A tryptophan flanked by tyrosines marks the spot where the first and third helices of a 69-residue minibinder both meet its target, an integrase SAM-like N-terminal domain-containing protein from Enterococcus. The site around it is mostly helical and rich in aromatic side chains. All structures here are computed, so every effect on binding is a prediction rather than a measurement.

Target sequence: MIKKYKKKNGIIAYMFKAHLGIDPVTGKKKYTTKRGFKSPQEAKKTYNRLMVQVEENDAVTNSQRLFSELADEWFEQYKNTVRESTYVAQKLAYKKHIFPLFRNLKISRISIPYCQKQVNHWYSYYKKYSNLIGLTSSVFKYA

Starting binder: MSYKEIQNKSGSLFMELLMQIENPDIEKLKRSIEKTKDLISKIPESHIYYNFLKVILLMLEPILSHAEQ

The two are predicted to dock like this:
Amino acid sequence: MIKKYKKKNGIIAYMFKAHLGIDPVTGKKKYTTKRGFKSPQEAKKTYNRLMVQVEENDAVTNSQRLFSELADEWFEQYKNTVRESTYVAQKLAYKKHIFPLFRNLKISRISIPYCQKQVNHWYSYYKKYSNLIGLTSSVFKYA
Amino acid sequence: MSYKEIQNKSGSLFMELLMQIENPDIEKLKRSIEKTKDLISKIPESHIYYNFLKVILLMLEPILSHAEQ
């Protein structure tokens, strides 16, 4: 992790490469390299402080992402892979059935107890909805 | 498993959920549930898609239960 190296002027220095986490937009791993430390202890101090900051920042970043943001991100990708009529139908289904349950809820706020409450309320609606539109849904599936 | 791969699989399962809400099929529901559980088991709880997939699973299960009645 901490590596020793020699500068062009012959002075011994220390460096590290640190994993900064995952970019929430691209999903790729992020890294940084820090060089020029006078001792391995100095390099390790900086590494430890950085990793604490990365964990704190990563937790805050993920806690701010909305359920709808992930869904919208997917729909932008999805619309280029299917017919427009399929995209429109799926977007409407999302807006009708899923969006009202989670609206502007942050991903971190989606706990198992919360989801269970939302699904229980939705299921009462779904039983009636499923029975009332069963024939319409079959026609739509074949369109 | 890469972030892009997880994103693509999660989105595909999300589309399967939306289709099952409108037109449920018992065999497709069972397959979707199995795939969703499998993906959840392969990612950490801290992953941004973990709770997204839990929502999908928790909605798929009662749809299957209703369809089997």

The starting binder serves as the reference until a variant outperforms it. Each variant is built from the current reference and compared with it, and its swaps carry forward only if it becomes the new reference.

G11Y with H66E gives a predicted loss. On binder helix 1, Tyr11 rests against the target's Trp74, which glycine only grazed. On helix 3, Glu66 trades histidine's packing against target Tyr123 for a hydrogen bond and lies against Tyr126 and Lys127. These contacts do not explain the loss.

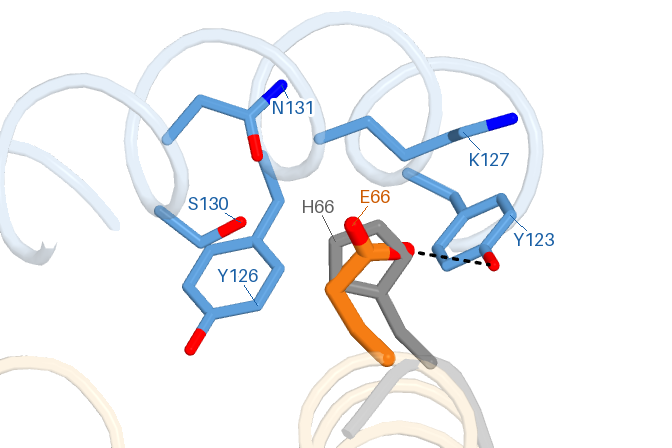
H66E, with the old side chain in gray, the new one in orange, and target Tyr123, Tyr126, Lys127, Ser130 and Asn131 in blue. Here and below, any dashes link polar atoms that lie close in one sampled model; some don't hold up in repeat predictions, and the text doesn't count them.

Pairing I48E with H66E makes predicted affinity much lower. The binder's loop residue Ile48 lay against target Arg65 and Leu70, whereas Glu48 touches Ser63. Glu66 again bonds to target Tyr123, but helix 1 loses hydrogen bonds to target Gln90 and His97. Giving up a nonpolar contact may add to the cost, though neither swap is isolated.

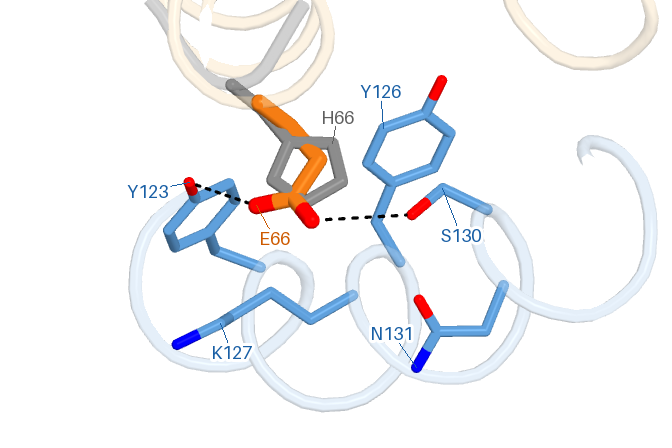
H66E beside target Tyr123, Tyr126, Lys127, Ser130 and Asn131.

With Q7W and V55M, the modelled interface improves. On helix 1, Gln7 offered a hydrogen bond to target Glu73; Trp7 spreads across Leu70, Glu73, Trp74 and Gln77 and makes a backbone hydrogen bond to Trp74. On helix 3, Met55 keeps valine's contact with target Phe102 and exchanges Phe67 and Ile110 for Cys115. Either larger side chain may bury more surface, and both enter the new reference.

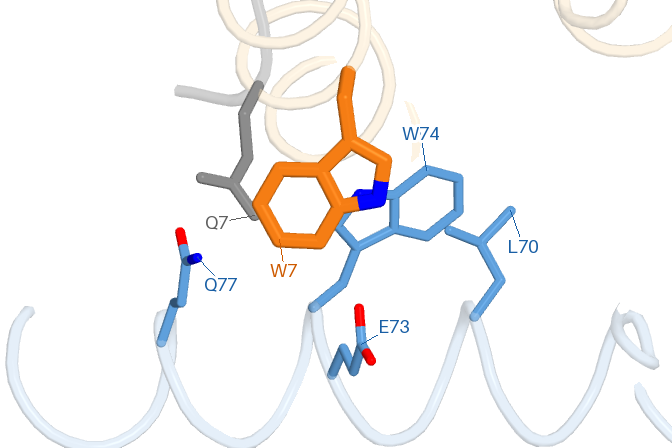
Q7W among target Leu70, Glu73, Trp74 and Gln77.

P62M alone brings a predicted gain. The binder's proline touched target Tyr123, and methionine reaches Val119 as well. The benefit plausibly comes from added nonpolar contact, from relieving helix 3 of a proline, which cannot donate a backbone hydrogen bond, or from both. This variant becomes the reference.

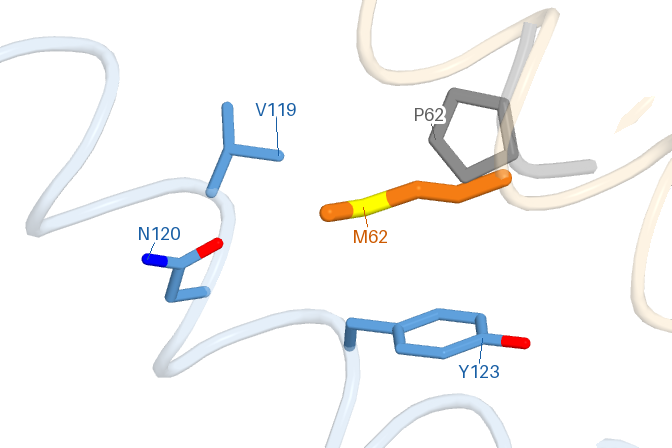
P62M next to target Val119, Asn120 and Tyr123.

K4Q with F14G produces a large predicted loss, and the binder can no longer be placed reliably. Both swaps are on helix 1, where Lys4 had no lasting target contact but Phe14 nestled among target Phe67, Trp74, Tyr94 and Ile98. Emptying that pocket is the likelier cause, and glycine may also loosen the helix.

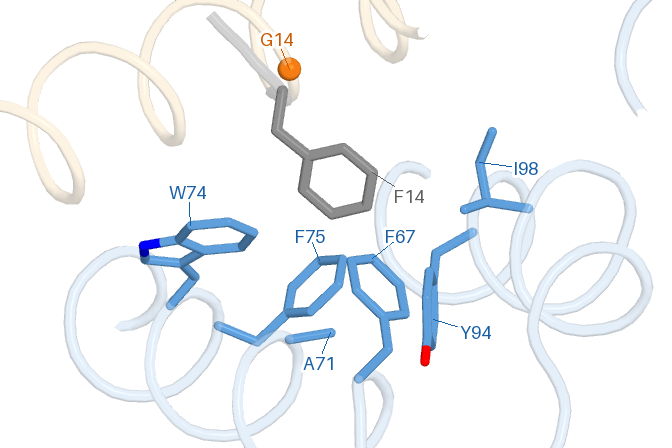
F14G laid onto the reference pose, with target Phe67, Trp74, Phe75, Tyr94 and Ile98.

Under M55L and I63F, both on helix 3, the modelled interface deteriorates sharply. Leu55 retains target Phe102 and Cys115 but lacks methionine's contact with Val119. Phe63 meets target Trp122 and Tyr126 as isoleucine did, while helix 1 loses contacts with target Ala93 and Tyr126. Shorter reach at 55 or crowding at 63 could be responsible.

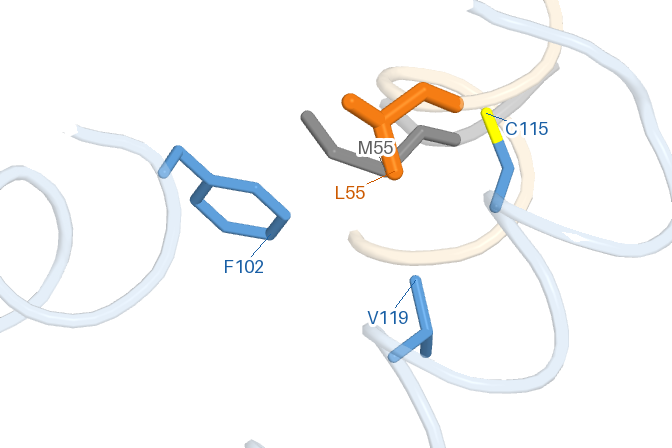
M55L with target Phe102, Cys115 and Val119.

Predicted affinity is lower for L17F with I63V. On helix 1, Leu17 only brushed target Ile98, while Phe17 sits against both Ile98 and Trp122. The smaller Val63 keeps isoleucine's partners, but binder Ile21 loses touch with target Trp122. The new ring may displace existing packing, or valine may fill its space less well.

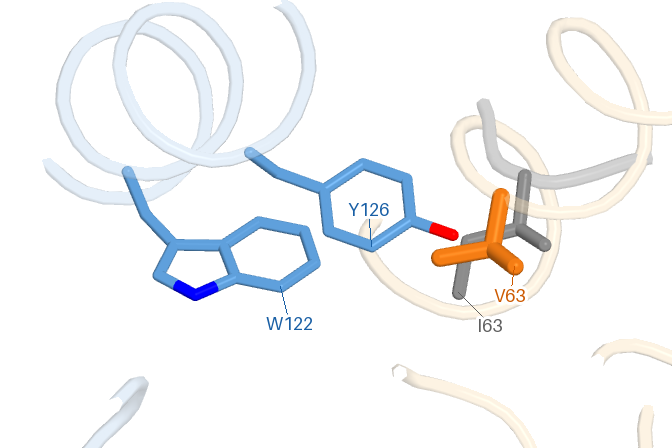
I63V beside target Trp122 and Tyr126.

L58F together with M59R leads to a large predicted loss, with no dependable bound arrangement. In the reference's helix 3, Leu58 lies against target Gln116 and Val119, and Met59 against Ile98, Val119 and Trp122. Forcing a charge into that nonpolar patch is a likely cause, although the bulkier ring at 58 may contribute.

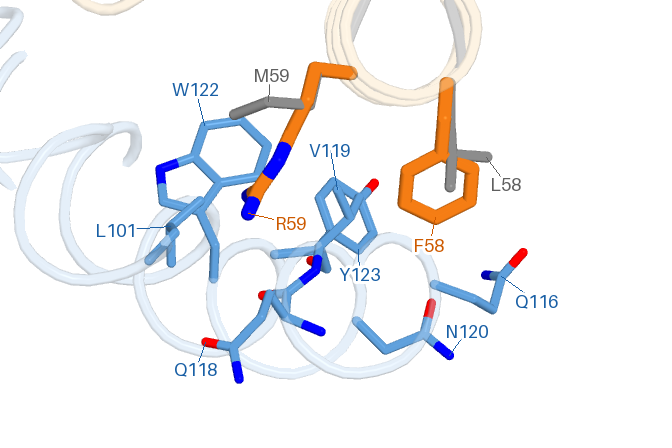
M59R and L58F laid onto the reference pose, near target Leu101, Gln116, Val119, Trp122 and Tyr123.

For F14N with N51I, predicted affinity is much lower, and no trustworthy complex emerges. Small, polar asparagine seems a poor match for the aromatic pocket that binder Phe14 filled. On helix 3, Asn51 touched target Ile110, Ser111 and Ile112 and hydrogen-bonded to the Ile110 backbone, which an isoleucine side chain cannot do. Either change could matter.

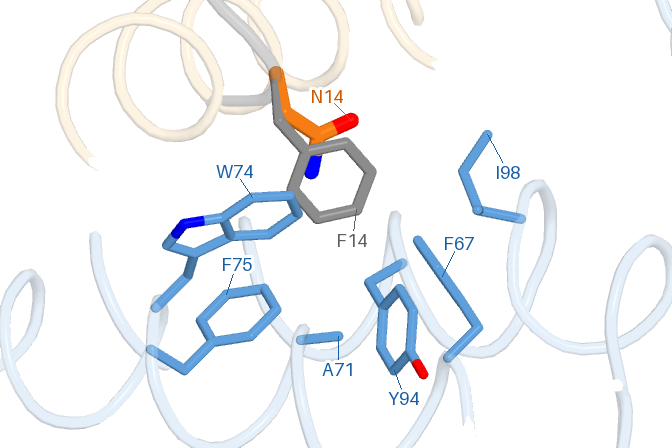
F14N overlaid on the reference pose, among target Phe67, Trp74, Phe75, Tyr94 and Ile98.

Combining L17F with M19V on helix 1 gives a predicted loss. Phe17 settles against target Ile98, and Val19 still touches Gln90 but lacks the backbone hydrogen bond that Met19 made to it. Binder Ile21 again parts from target Trp122. That recurrence suggests Phe17 disturbs its neighbour, though it is not tested alone.

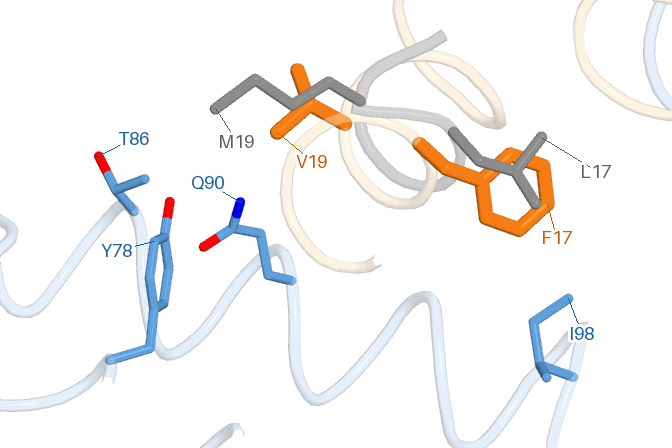
M19V and L17F with target Tyr78, Thr86, Gln90 and Ile98.

With N23K and F52I, predicted affinity is higher. Binder position 23, in a loop, has no lasting target contact before or after. On helix 3, Phe52 met target Phe67, Trp74 and Phe102, whereas Ile52 meets Phe67 and Ile110. A compact, branched side chain may fit better here, but an indirect effect of Lys23 remains possible. Both swaps join the reference.

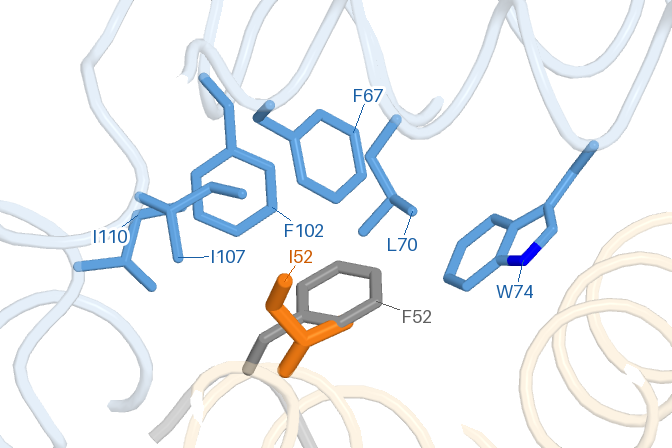
F52I among target Phe67, Leu70, Trp74, Phe102, Ile107 and Ile110.

N8E with I21K causes a large predicted loss and leaves the binder's position uncertain. On the reference's helix 1, Asn8 hydrogen-bonds to target Gln77, and Ile21 tucks against His97, Trp122 and Tyr126. Burying a lysine there could be costly, as could disturbing the hydrogen bond.

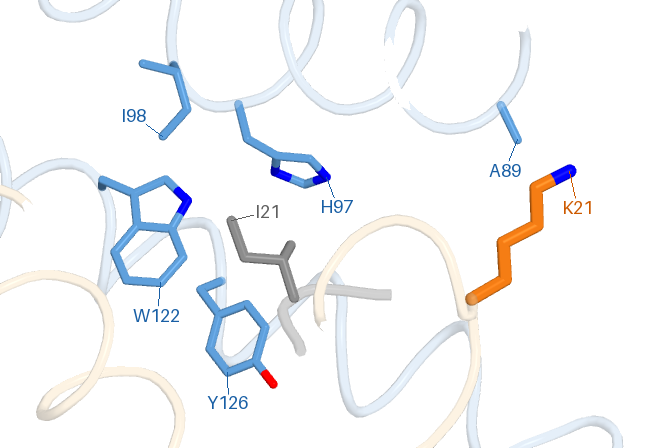
I21K laid onto the reference pose, near target His97, Ile98, Trp122 and Tyr126.

K9R with R31E leaves predicted affinity about the same. Neither position, on binder helices 1 and 2 respectively, engages the target steadily with either side chain, which probably explains why even a charge reversal is tolerated. The reference stands.

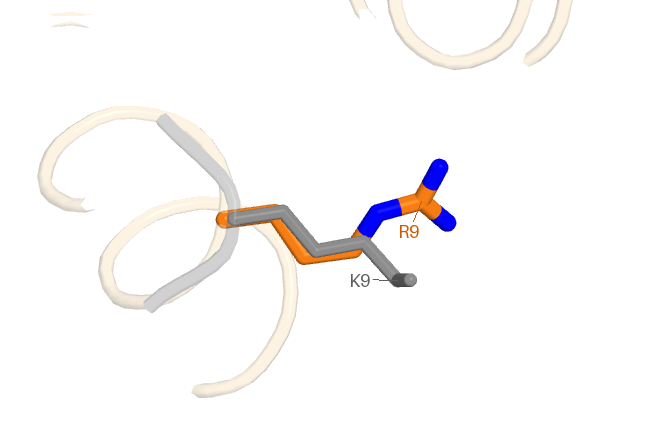
K9R, with no target residue close enough to be drawn.

After L58I, the modelled interface fares much as before. Isoleucine keeps leucine's contact with target Val119 and lets go of Gln116, suggesting that this binder position accepts a different aliphatic shape of the same size. Leu58 stays in the reference.

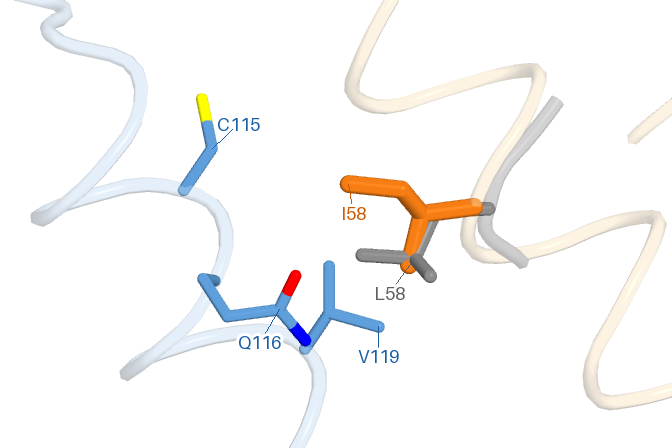
L58I beside target Cys115, Gln116 and Val119.

I52M on its own yields a predicted loss. Methionine keeps target Phe67 but leaves Ile110 for Leu70 and Trp74. The earlier Phe52 also touched Trp74 instead of Ile110 just before its replacement, which supports the inference that isoleucine's branched shape suits this binder position.

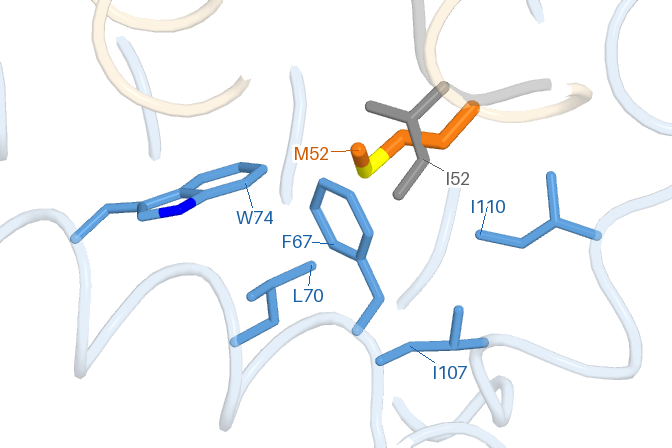
I52M with target Phe67, Leu70, Trp74, Ile107 and Ile110.

With M15I and I21W on helix 1, the modelled interface deteriorates greatly. Ile15 keeps target Phe75 and Tyr78 but loses methionine's contact with Trp74 and the backbone hydrogen bond to Gln90. Trp21 adds target Tyr125 and Tyr129 to isoleucine's partners and hydrogen-bonds to His97, while binder Glu22 and Asn8 lose their bonds to His97 and Gln77. Either swap may shift the helix enough to outweigh the added contacts.

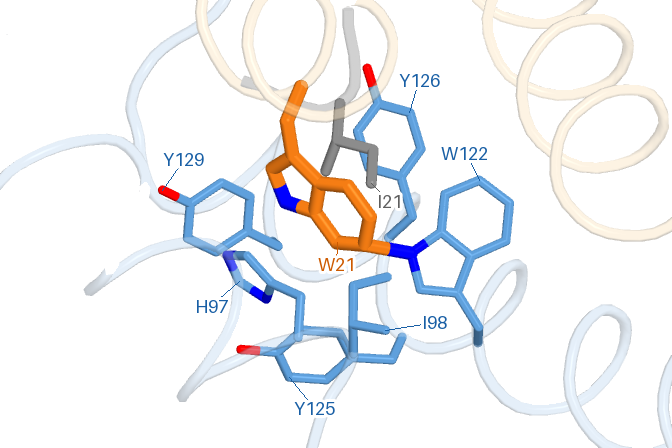
I21W among target His97, Ile98, Trp122, Tyr125, Tyr126 and Tyr129.

F14A alone makes predicted affinity far lower, with no reliable placement of the binder. Alanine favors helices, so the likely cause is the missing ring: a methyl group cannot fill the space between target Phe67, Trp74, Tyr94 and Ile98. Losing that ring could equally account for the glycine and asparagine results.

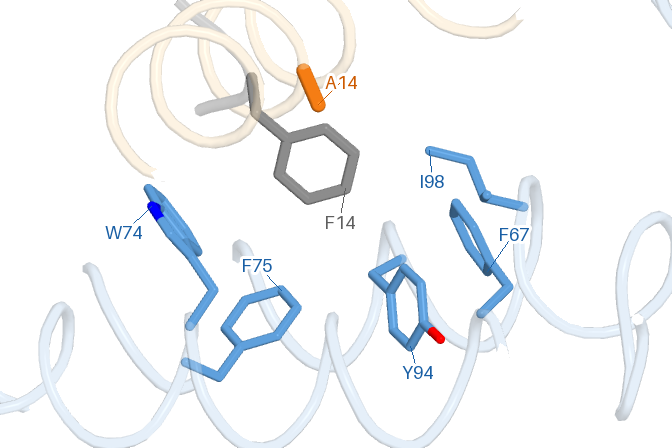
F14A overlaid on the reference pose, with target Phe67, Trp74, Phe75, Tyr94 and Ile98.

L18D with I21L results in a large predicted loss and no convincing bound structure. On helix 1, Leu18 lay against target Phe75, Ala93 and Tyr94, where aspartate would have to shed water with no positive partner. That seems harsher than reshaping binder Ile21 beside target His97, Trp122 and Tyr126, but the two effects are not separated.

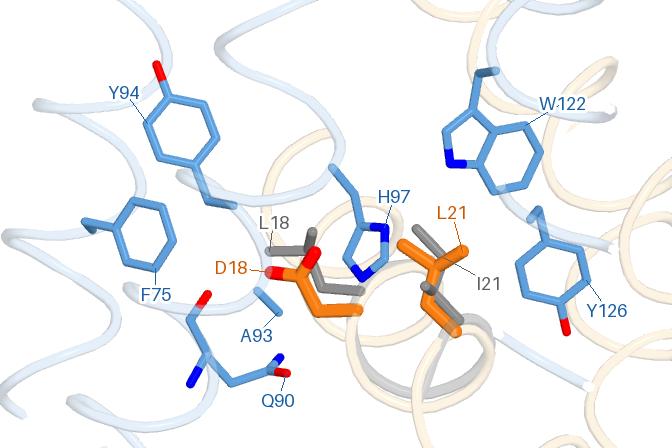
I21L and L18D laid onto the reference pose, near target Phe75, Ala93, Tyr94, His97, Trp122 and Tyr126.

The best design overall carries Q7W, N23K, F52I, V55M and P62M. Its interface is modelled with confidence and represents a large predicted gain over the start.

Final binder: MSYKEIWNKSGSLFMELLMQIEKPDIEKLKRSIEKTKDLISKIPESHIYYNILKMILLMLEMILSHAEQ

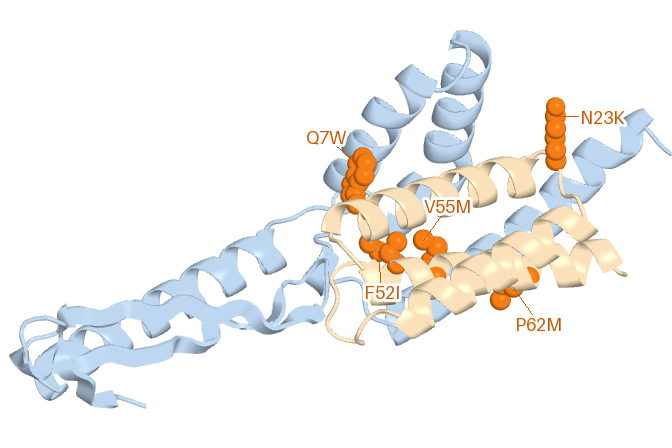
The whole final complex, with the target in pale blue, the binder in pale orange and the side chains that differ from the start as orange spheres.

The predictions favor a binder that lays two largely nonpolar helical faces across this aromatic site. On helix 1, the clearest requirement is the ring of Phe14, set among target Phe67, Trp74, Tyr94 and Ile98. Paired swaps also support a broad aromatic at binder position 7, over target Trp74, and keeping the nonpolar Met15, Leu18 and Ile21. On helix 3, single swaps favor isoleucine over methionine at 52 and methionine over proline at 62, while 58 accepts leucine or isoleucine. Met55, Met59 and Ile63 complete that face, on less direct evidence. Around this core, binder Asn8 hydrogen-bonds to target Gln77, Glu22 to His97 and Tyr129, Asn51 to the Ile110 backbone, and His66 to Ser130.

The predictions disfavor shrinking binder Phe14 and, with the caution that these swaps come in pairs, placing aspartate at 18, lysine at 21, arginine at 59 or glutamate at 48 or 66. New aromatic rings at 11, 17, 21, 58 and 63 also appear only in variants with predicted losses, so a side chain that fits its space and preserves its neighbours' contacts looks a better choice than one that simply touches more of the target.